# Substitutions in a minibinder against a DUF488 family protein

The target is a bacterial DUF488 family protein.

Target sequence: MRRPPGIRVKRAEDPPAADDGIRFLVDRNWPRHLRQEAISVDGWLRDLAPSAALWRRFKDRPDRWGEFLTRYFAELDAKRRLWWPLAQAARKERVTLLYSTRDPLHNCAVALRQYLFAKLSSPGFLYRNSAKN

Starting minibinder: MSEEERIARRAERIVRKMEELGLEEEARRLAELVEKIGPDYPELLEEFFIGFNVILVMAGRVSRELARKDINIMLRALEEEFEEEERRRRRRR

Predicted starting complex, target first:
């Protein structure tokens, strides 16, 4: 029985689960308290994390989450080449985005999942990805 | 290490991984595009390299043919973006 594809968010320190599928760390920095071998990941999506300037401005400010999302999504709009393959993978397999920061509700993995989910629902996204030979 | 050398090394790693997965035609096509695009638009290549790497990481979890399809979509997109950049450059003449 095939697992439903999609995007899950999970704390990097949590144990890997069999149904995590493909696991990507979404963070500008590798967690200092964990060795690289201690986190089981298939890739590190550093370039999809919020810019350092943006993160510095809004980290620890959950009261400004909406403004953070607006600005982060604008950064992601310029990075279709980086996130499109990830969104496409999520159509075919379970993708788990890992975060290592404190807030489980206001982190870049949550924000990235929200962005990708909106793109997967867009008719324009599907049209572009089905170009004929 | 110069920017040109860095890009060449990244391209070589991706091409080699494609070849290891049996995607020889796609690897050859990427190598051609890297030579065509790299002199004038190295940043474009760097962005696409990240996307290719994501697909290749997935290749062990999905069928080879599904990975091939996504690789070819990205190769076509890279070529289209190059052509758009070239049109923009000529527009000021």

All structures and binding outcomes here are computational predictions, not measurements.

## 1. Phe48 and Glu81

The model says that methionine in place of binder Phe48, with asparagine in place of Glu81, greatly weakens the interface. In the starting design, Phe48 lies against target Arg81 and Glu81 forms a salt bridge with it. The mutant has no reliable placement, so its contacts are unknown. Losing both an aromatic face and a negative charge near the arginine is a plausible cause.

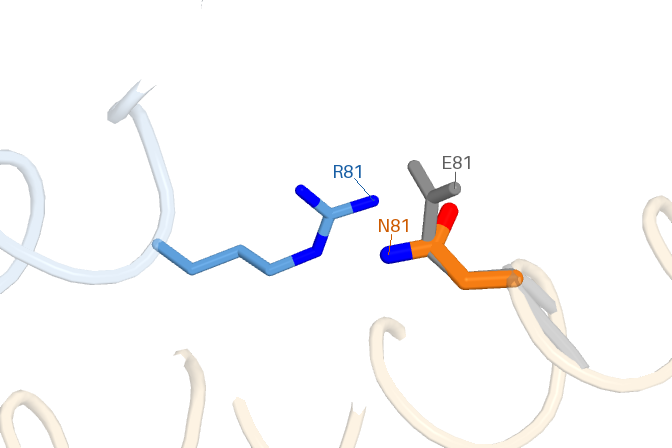
Asparagine in place of Glu81, overlaid on the earlier pose by target Arg81, with the old side chain gray, the new one orange and the target blue. In every panel, a dashed line is a polar contact in that particular model; the text counts only contacts that most of the models share.

## 2. Leu44 and Asp70

The substitutions are methionine in place of binder Leu44 and asparagine in place of Asp70, and the predicted hold is far looser. Leu44 only grazes target Arg81, whereas Asp70 pairs with target Lys92. Asparagine keeps the shape but not the charge, making that salt bridge the likelier loss, although the model cannot dock this mutant convincingly.

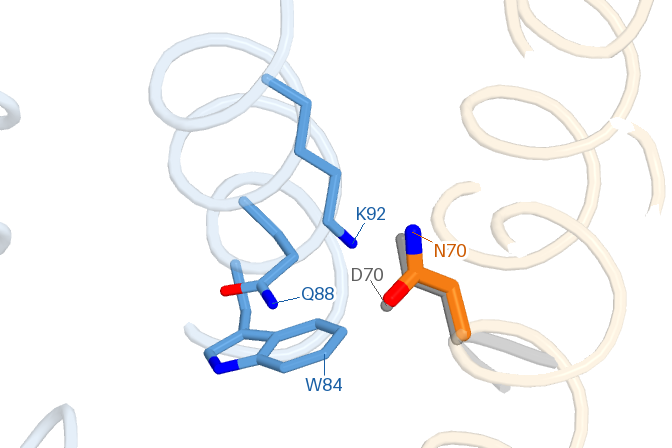
Asparagine in place of Asp70, overlaid on the earlier pose near target Trp84, Gln88 and Lys92.

## 3. Val54

With isoleucine in place of binder Val54, the predicted hold tightens. This position on the third helix keeps its contacts with target Pro85 and Leu86 and now also reaches target Leu45. The extra carbon probably fills this hydrophobic patch more completely. The mutant becomes the running best.

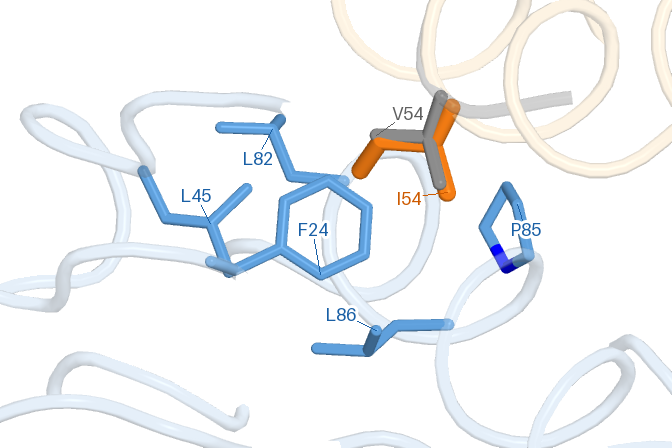
Isoleucine in place of Val54, among target Phe24, Leu45, Leu82, Pro85 and Leu86.

## 4. Ala77 and Glu81

Serine in place of binder Ala77, with glycine in place of Glu81, is predicted to weaken the interface severely. Ala77 rests on target Tyr127 and Glu81 pairs with target Arg81; the mutant has no dependable pose. It gives up that charge pair, and both new residues favor a helix less, so the fourth helix may also suffer.

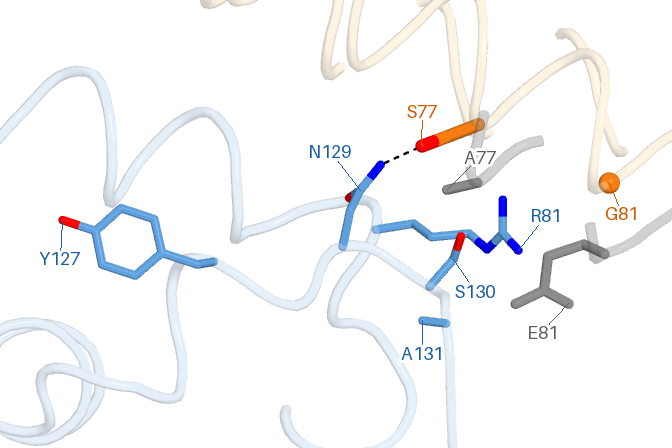
Serine and glycine in place of Ala77 and Glu81, near target Arg81 and Tyr127.

## 5. Leu45 and Ile73

Here phenylalanine in place of binder Leu45 accompanies glutamate in place of Ile73, and the computed hold is tighter. Binder position 45 has no lasting target contact before or after, and Glu73 gives up the isoleucine's packing on target Trp84 and Tyr127.

The pose shifts. Binder Ile54 moves from target Pro85 to Leu82, and binder Met58 replaces Met74 on that proline. Binder Arg61 gains a hydrogen bond to the target's Gly21 backbone, while binder Asp70 loses its salt bridge. These exchanges do not clearly explain the gain. Both substitutions enter the running best.

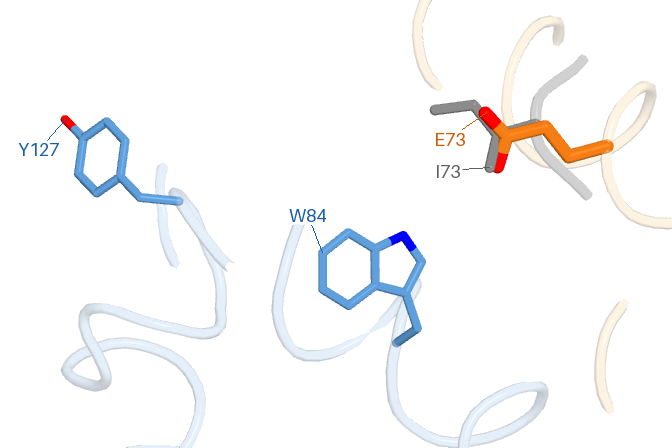
Glutamate in place of Ile73, near target Trp84 and Tyr127.

## 6. Ile55 and Ala77

With valine in place of binder Ile55 and glutamine in place of Ala77, the modelled hold loosens sharply. Valine still touches target Pro85, and glutamine turns a faint contact with target Arg81 into a hydrogen bond. However, binder Met58 leaves the proline and binder Met74 leaves the arginine. The new bond apparently does not repay the lost packing.

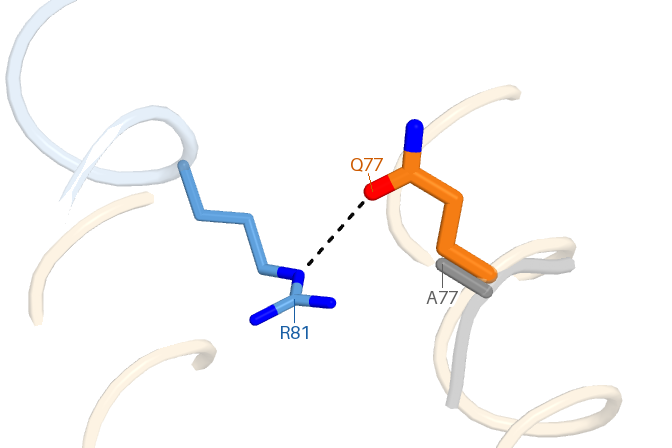
Glutamine in place of Ala77, beside target Arg81.

## 7. Val57 and Met74

The model says that methionine in place of binder Val57, with tyrosine in place of Met74, greatly weakens the interface. Met57 keeps the valine's contact with target Phe24 but loses target Asp42. Tyr74 retains packing on target Arg81, hydrogen-bonds to its backbone and adds target Pro85. Since position 74 gains contacts, the long, flexible Met57 is the more likely liability.

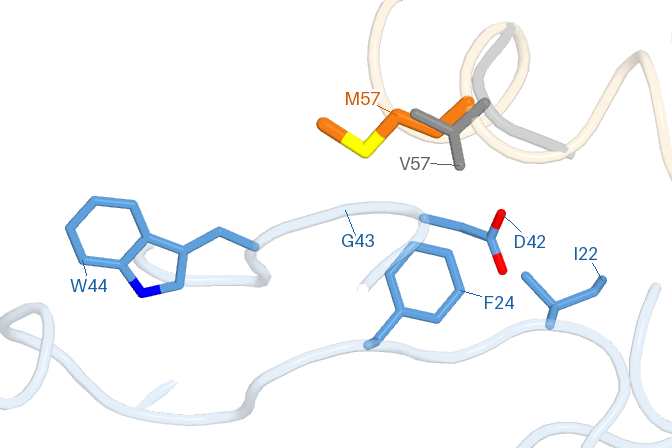
Methionine in place of Val57, near target Ile22, Phe24 and Asp42.

## 8. Ile55 and Met74

This mutant has leucine in place of binder Ile55 and tyrosine in place of Met74, and its predicted hold is tighter. Leu55 stays on target Pro85. Where methionine meets only target Arg81, Tyr74 also packs against target Trp84, Pro85 and Leu126 and hydrogen-bonds to the arginine's backbone.

The pose shifts again: binder Ile54 returns to target Pro85, and binder Met58 leaves target Phe24 and Pro85 to join binder Leu66 on target Lys92. The broad ring seems to suit its site, but mutant 7 shows that the outcome depends on the accompanying substitution. Both changes join the running best.

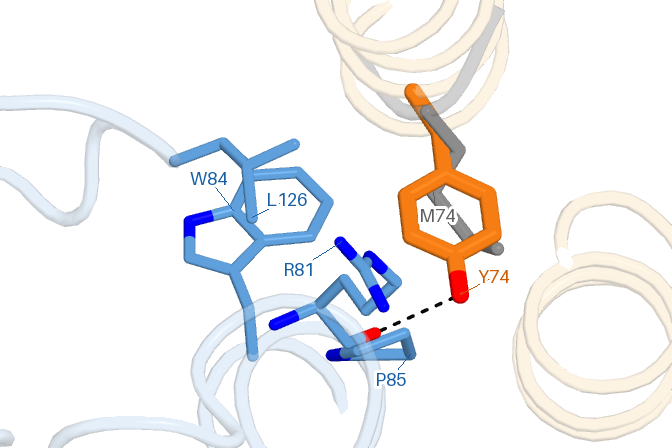
Tyrosine in place of Met74, with the old binder overlaid on the new pose, among target Arg81, Trp84, Pro85 and Leu126.

## 9. Ser63 and Leu66

With histidine in place of binder Ser63 and alanine in place of Leu66, the predicted hold is about the same. Loop position 63 stays off the target, and alanine still reaches target Lys92. Binder Val62 also moves onto that lysine, perhaps compensating for the smaller side chain. The running best is unchanged.

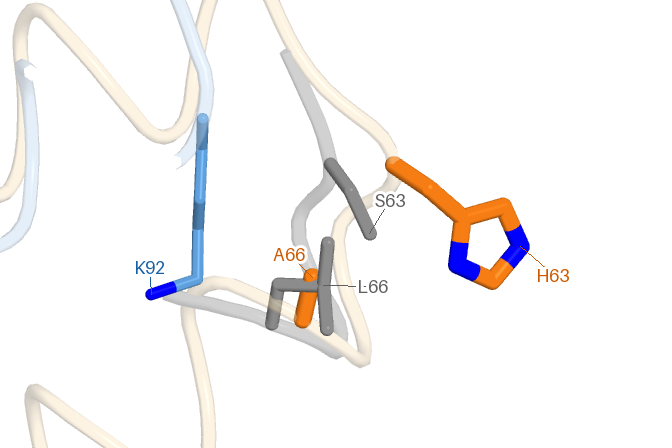
Alanine and histidine in place of Leu66 and Ser63, with target Lys92.

## 10. Glu47 and Leu66

Glycine in place of binder Glu47, with alanine in place of Leu66, is predicted to weaken the interface severely. Glu47 both packs against target Arg81 and forms a salt bridge with it, whereas glycine only brushes the area. Ala66 scarcely reaches target Lys92. Because mutant 9 tolerates Ala66, the glycine probably does most of the damage, through lost charge or a less stable third helix.

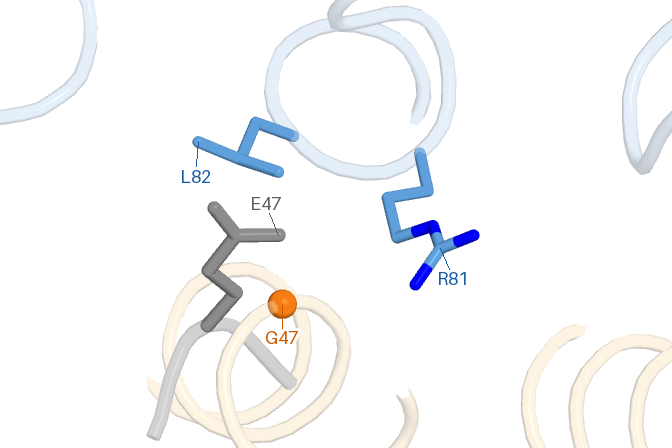
Glycine in place of Glu47, near target Arg81 and Leu82.

## 11. Asp70

The substitution is serine in place of binder Asp70, and the computed hold is looser. In the running best, the aspartate again forms its salt bridge with target Lys92, hydrogen-bonds to target Gln88 and packs on Gln88 and Trp84. Short, neutral serine keeps only a marginal contact with the lysine. Together with mutant 2, this suggests that the site prefers a carboxylate.

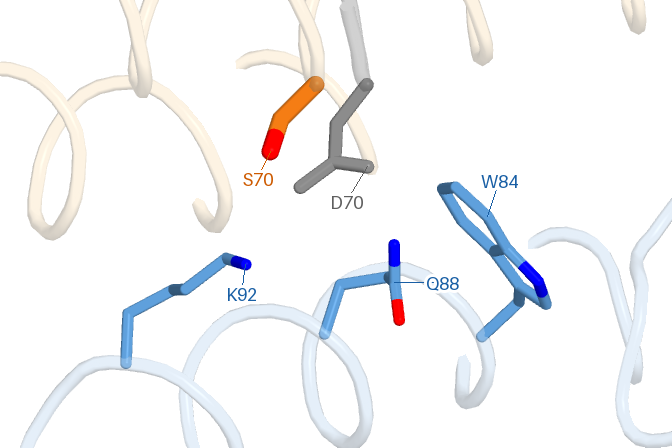
Serine in place of Asp70, near target Trp84, Gln88 and Lys92.

## 12. Tyr74

With glutamine in place of binder Tyr74, the predicted hold loosens. Glutamine hydrogen-bonds to target Asn129 but abandons the tyrosine's contacts with target Arg81, Trp84, Pro85 and Leu126. This lone substitution supports the tyrosine's value, probably because a flexible amide cannot cover the same surface as a ring.

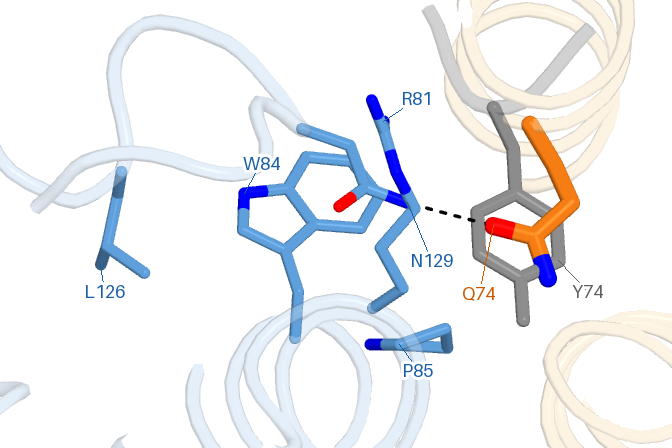
Glutamine in place of Tyr74, near target Arg81, Trp84, Pro85, Leu126 and Asn129.

## 13. Val62 and Glu73

The model says that lysine in place of binder Val62, with glutamine in place of Glu73, greatly weakens the interface. Val62 rests on target Glu93. Glu73 by now lies against target Trp84, Phe125 and Leu126 and hydrogen-bonds to the Leu126 backbone. The mutant cannot be placed with confidence, so neither substitution can be singled out.

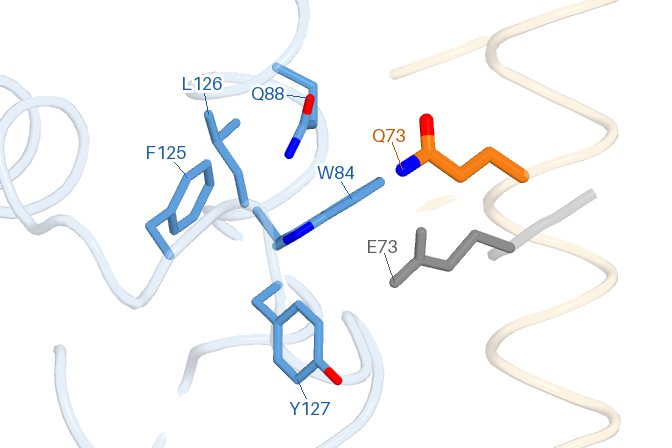
Glutamine in place of Glu73, near target Trp84, Phe125 and Leu126.

## 14. Ile7 and Ser63

The changes are alanine in place of binder Ile7 and histidine in place of Ser63, and the predicted hold is neither tighter nor looser. Position 7, on the first helix, and position 63 make no persistent target contact in either form, which probably explains the tolerance. The running best is retained.

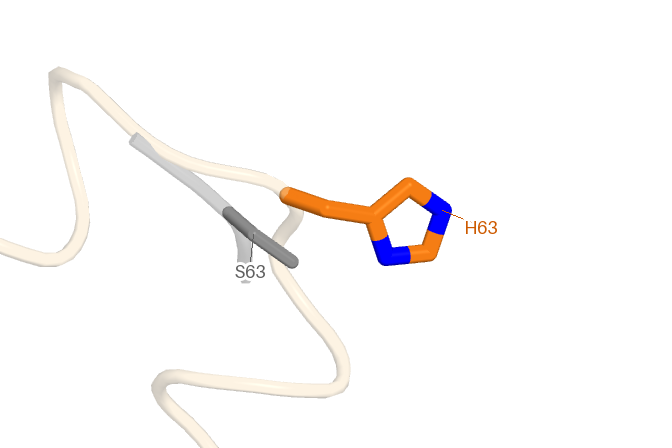
Histidine in place of Ser63, with no target residue close enough to draw.

## 15. Gly51 and Arg61

With arginine in place of binder Gly51 and serine in place of Arg61, the modelled hold loosens sharply. Gly51 lies just beside target Pro85, where a large side chain may not fit. Arg61, despite the like charge of nearby target Arg3, pairs with target Asp42 and hydrogen-bonds to the target's Gly21 backbone. No reliable pose emerges, and either crowding or the lost salt bridge could be responsible.

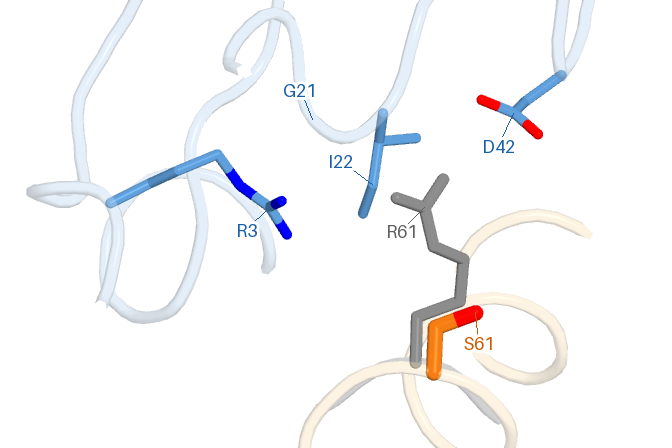
Serine in place of Arg61, overlaid on the earlier pose near target Arg3, Gly21 and Asp42.

## 16. Leu66 and Glu81

Tryptophan in place of binder Leu66, with tyrosine in place of Glu81, is predicted to weaken the interface severely. Trp66 stays on target Lys92, but Tyr81 keeps neither the salt bridge to target Arg81 nor the hydrogen bond and packing with target Tyr127. As in mutants 1 and 4, removing this glutamate accompanies a large loss, though always alongside another substitution.

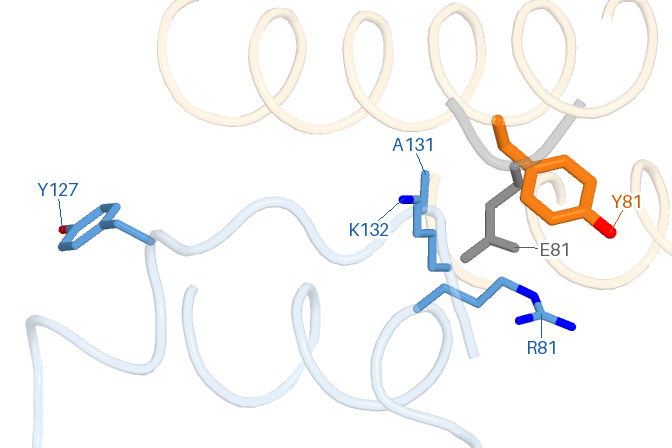
Tyrosine in place of Glu81, near target Arg81 and Tyr127.

## 17. Arg61 and Tyr74

This mutant carries alanine in place of binder Arg61 and isoleucine in place of Tyr74, and its computed hold is far looser. Alanine loses the links to target Gly21 and Asp42. Isoleucine touches target Pro85 and Tyr127 but gives up target Arg81, Trp84 and Leu126. Both helices lose anchoring contacts, so both substitutions probably contribute.

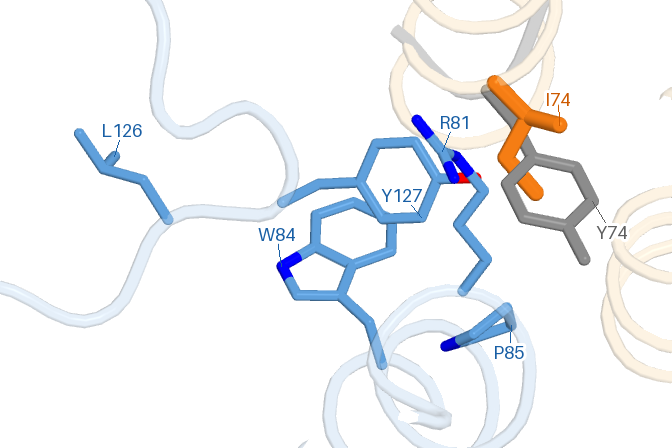
Isoleucine in place of Tyr74, near target Arg81, Trp84, Pro85, Leu126 and Tyr127.

## 18. Val62

With leucine in place of binder Val62, the predicted hold loosens. The longer side chain moves from target Glu93 to Lys92, which binder Leu66 vacates. Binder Glu73 also leaves target Phe125 and switches its backbone hydrogen bond from target Leu126 to Tyr127. The added bulk may disturb the fit at the end of the third helix.

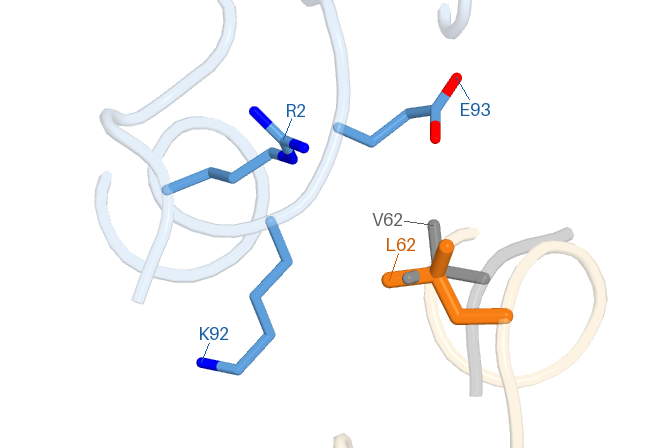
Leucine in place of Val62, near target Lys92 and Glu93.

## 19. Val62 and Glu73

The model says that glycine in place of binder Val62, with isoleucine in place of Glu73, weakens the interface. Glycine hardly reaches target Glu93. Isoleucine keeps target Trp84 but loses Phe125 and Leu126, including the backbone hydrogen bond, and binder Tyr74 and Ala77 also part from that leucine. Weaker engagement of this target loop is a plausible cause, though the glycine may contribute.

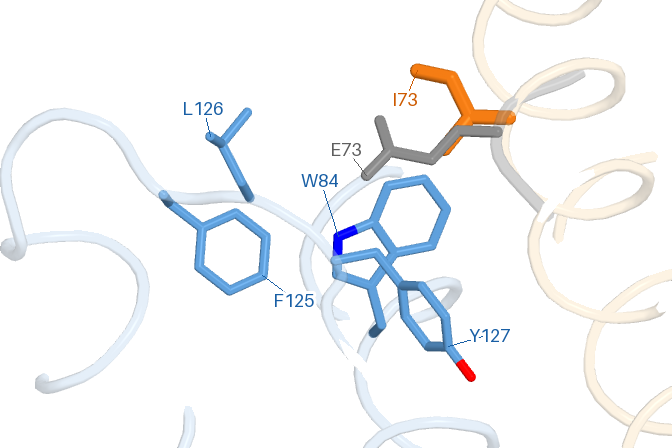
Isoleucine in place of Glu73, near target Trp84, Phe125 and Leu126.

## The best design

The best design is mutant 8, which carries Phe45, Ile54, Leu55, Glu73 and Tyr74. It is predicted to bind far better than the starting design, and its interface is modelled with confidence.

Final sequence: MSEEERIARRAERIVRKMEELGLEEEARRLAELVEKIGPDYPELFEEFFIGFNILLVMAGRVSRELARKDINEYLRALEEEFEEEERRRRRRR

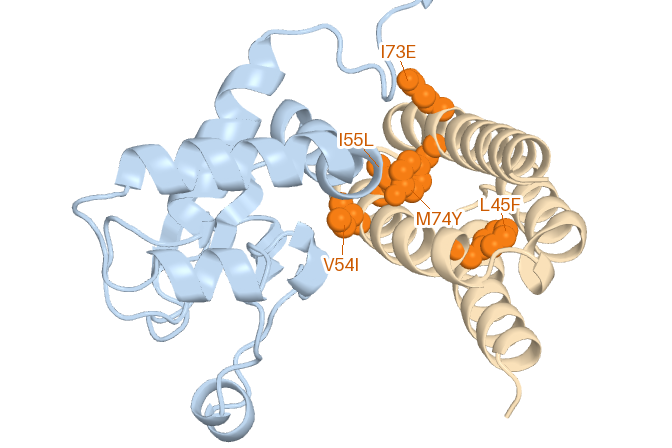
The final complex, with the target pale blue, the binder pale orange and side chains that differ from the start as orange spheres.

## What the predictions favor

The predictions favor a hydrophobic center carried by the binder's third and fourth helices. Binder Ile54 meets target Phe24, Leu45 and Pro85, with binder Leu55 also on the proline and Val57 against target Ile22. Binder Tyr74 supplies a broad ring between target Arg81, Trp84, Pro85 and Leu126. Positions 54 and 74 are both supported by single substitutions.

Around this center, the model prefers complementary charges: binder Glu47 and Glu81 for target Arg81, binder Asp70 for target Lys92, and binder Arg61 for target Asp42. Only Asp70 is tested alone. Binder Glu73 and a small Ala77 suit the target loop around Leu126, and valine fares best among the residues tried at binder position 62.

The predictions argue against removing those charges, introducing glycine into the contact helices, lengthening binder positions 57 or 62, and trading packing for an isolated hydrogen bond. Binder positions 7 and 63, away from the target, appear to tolerate the substitutions tried.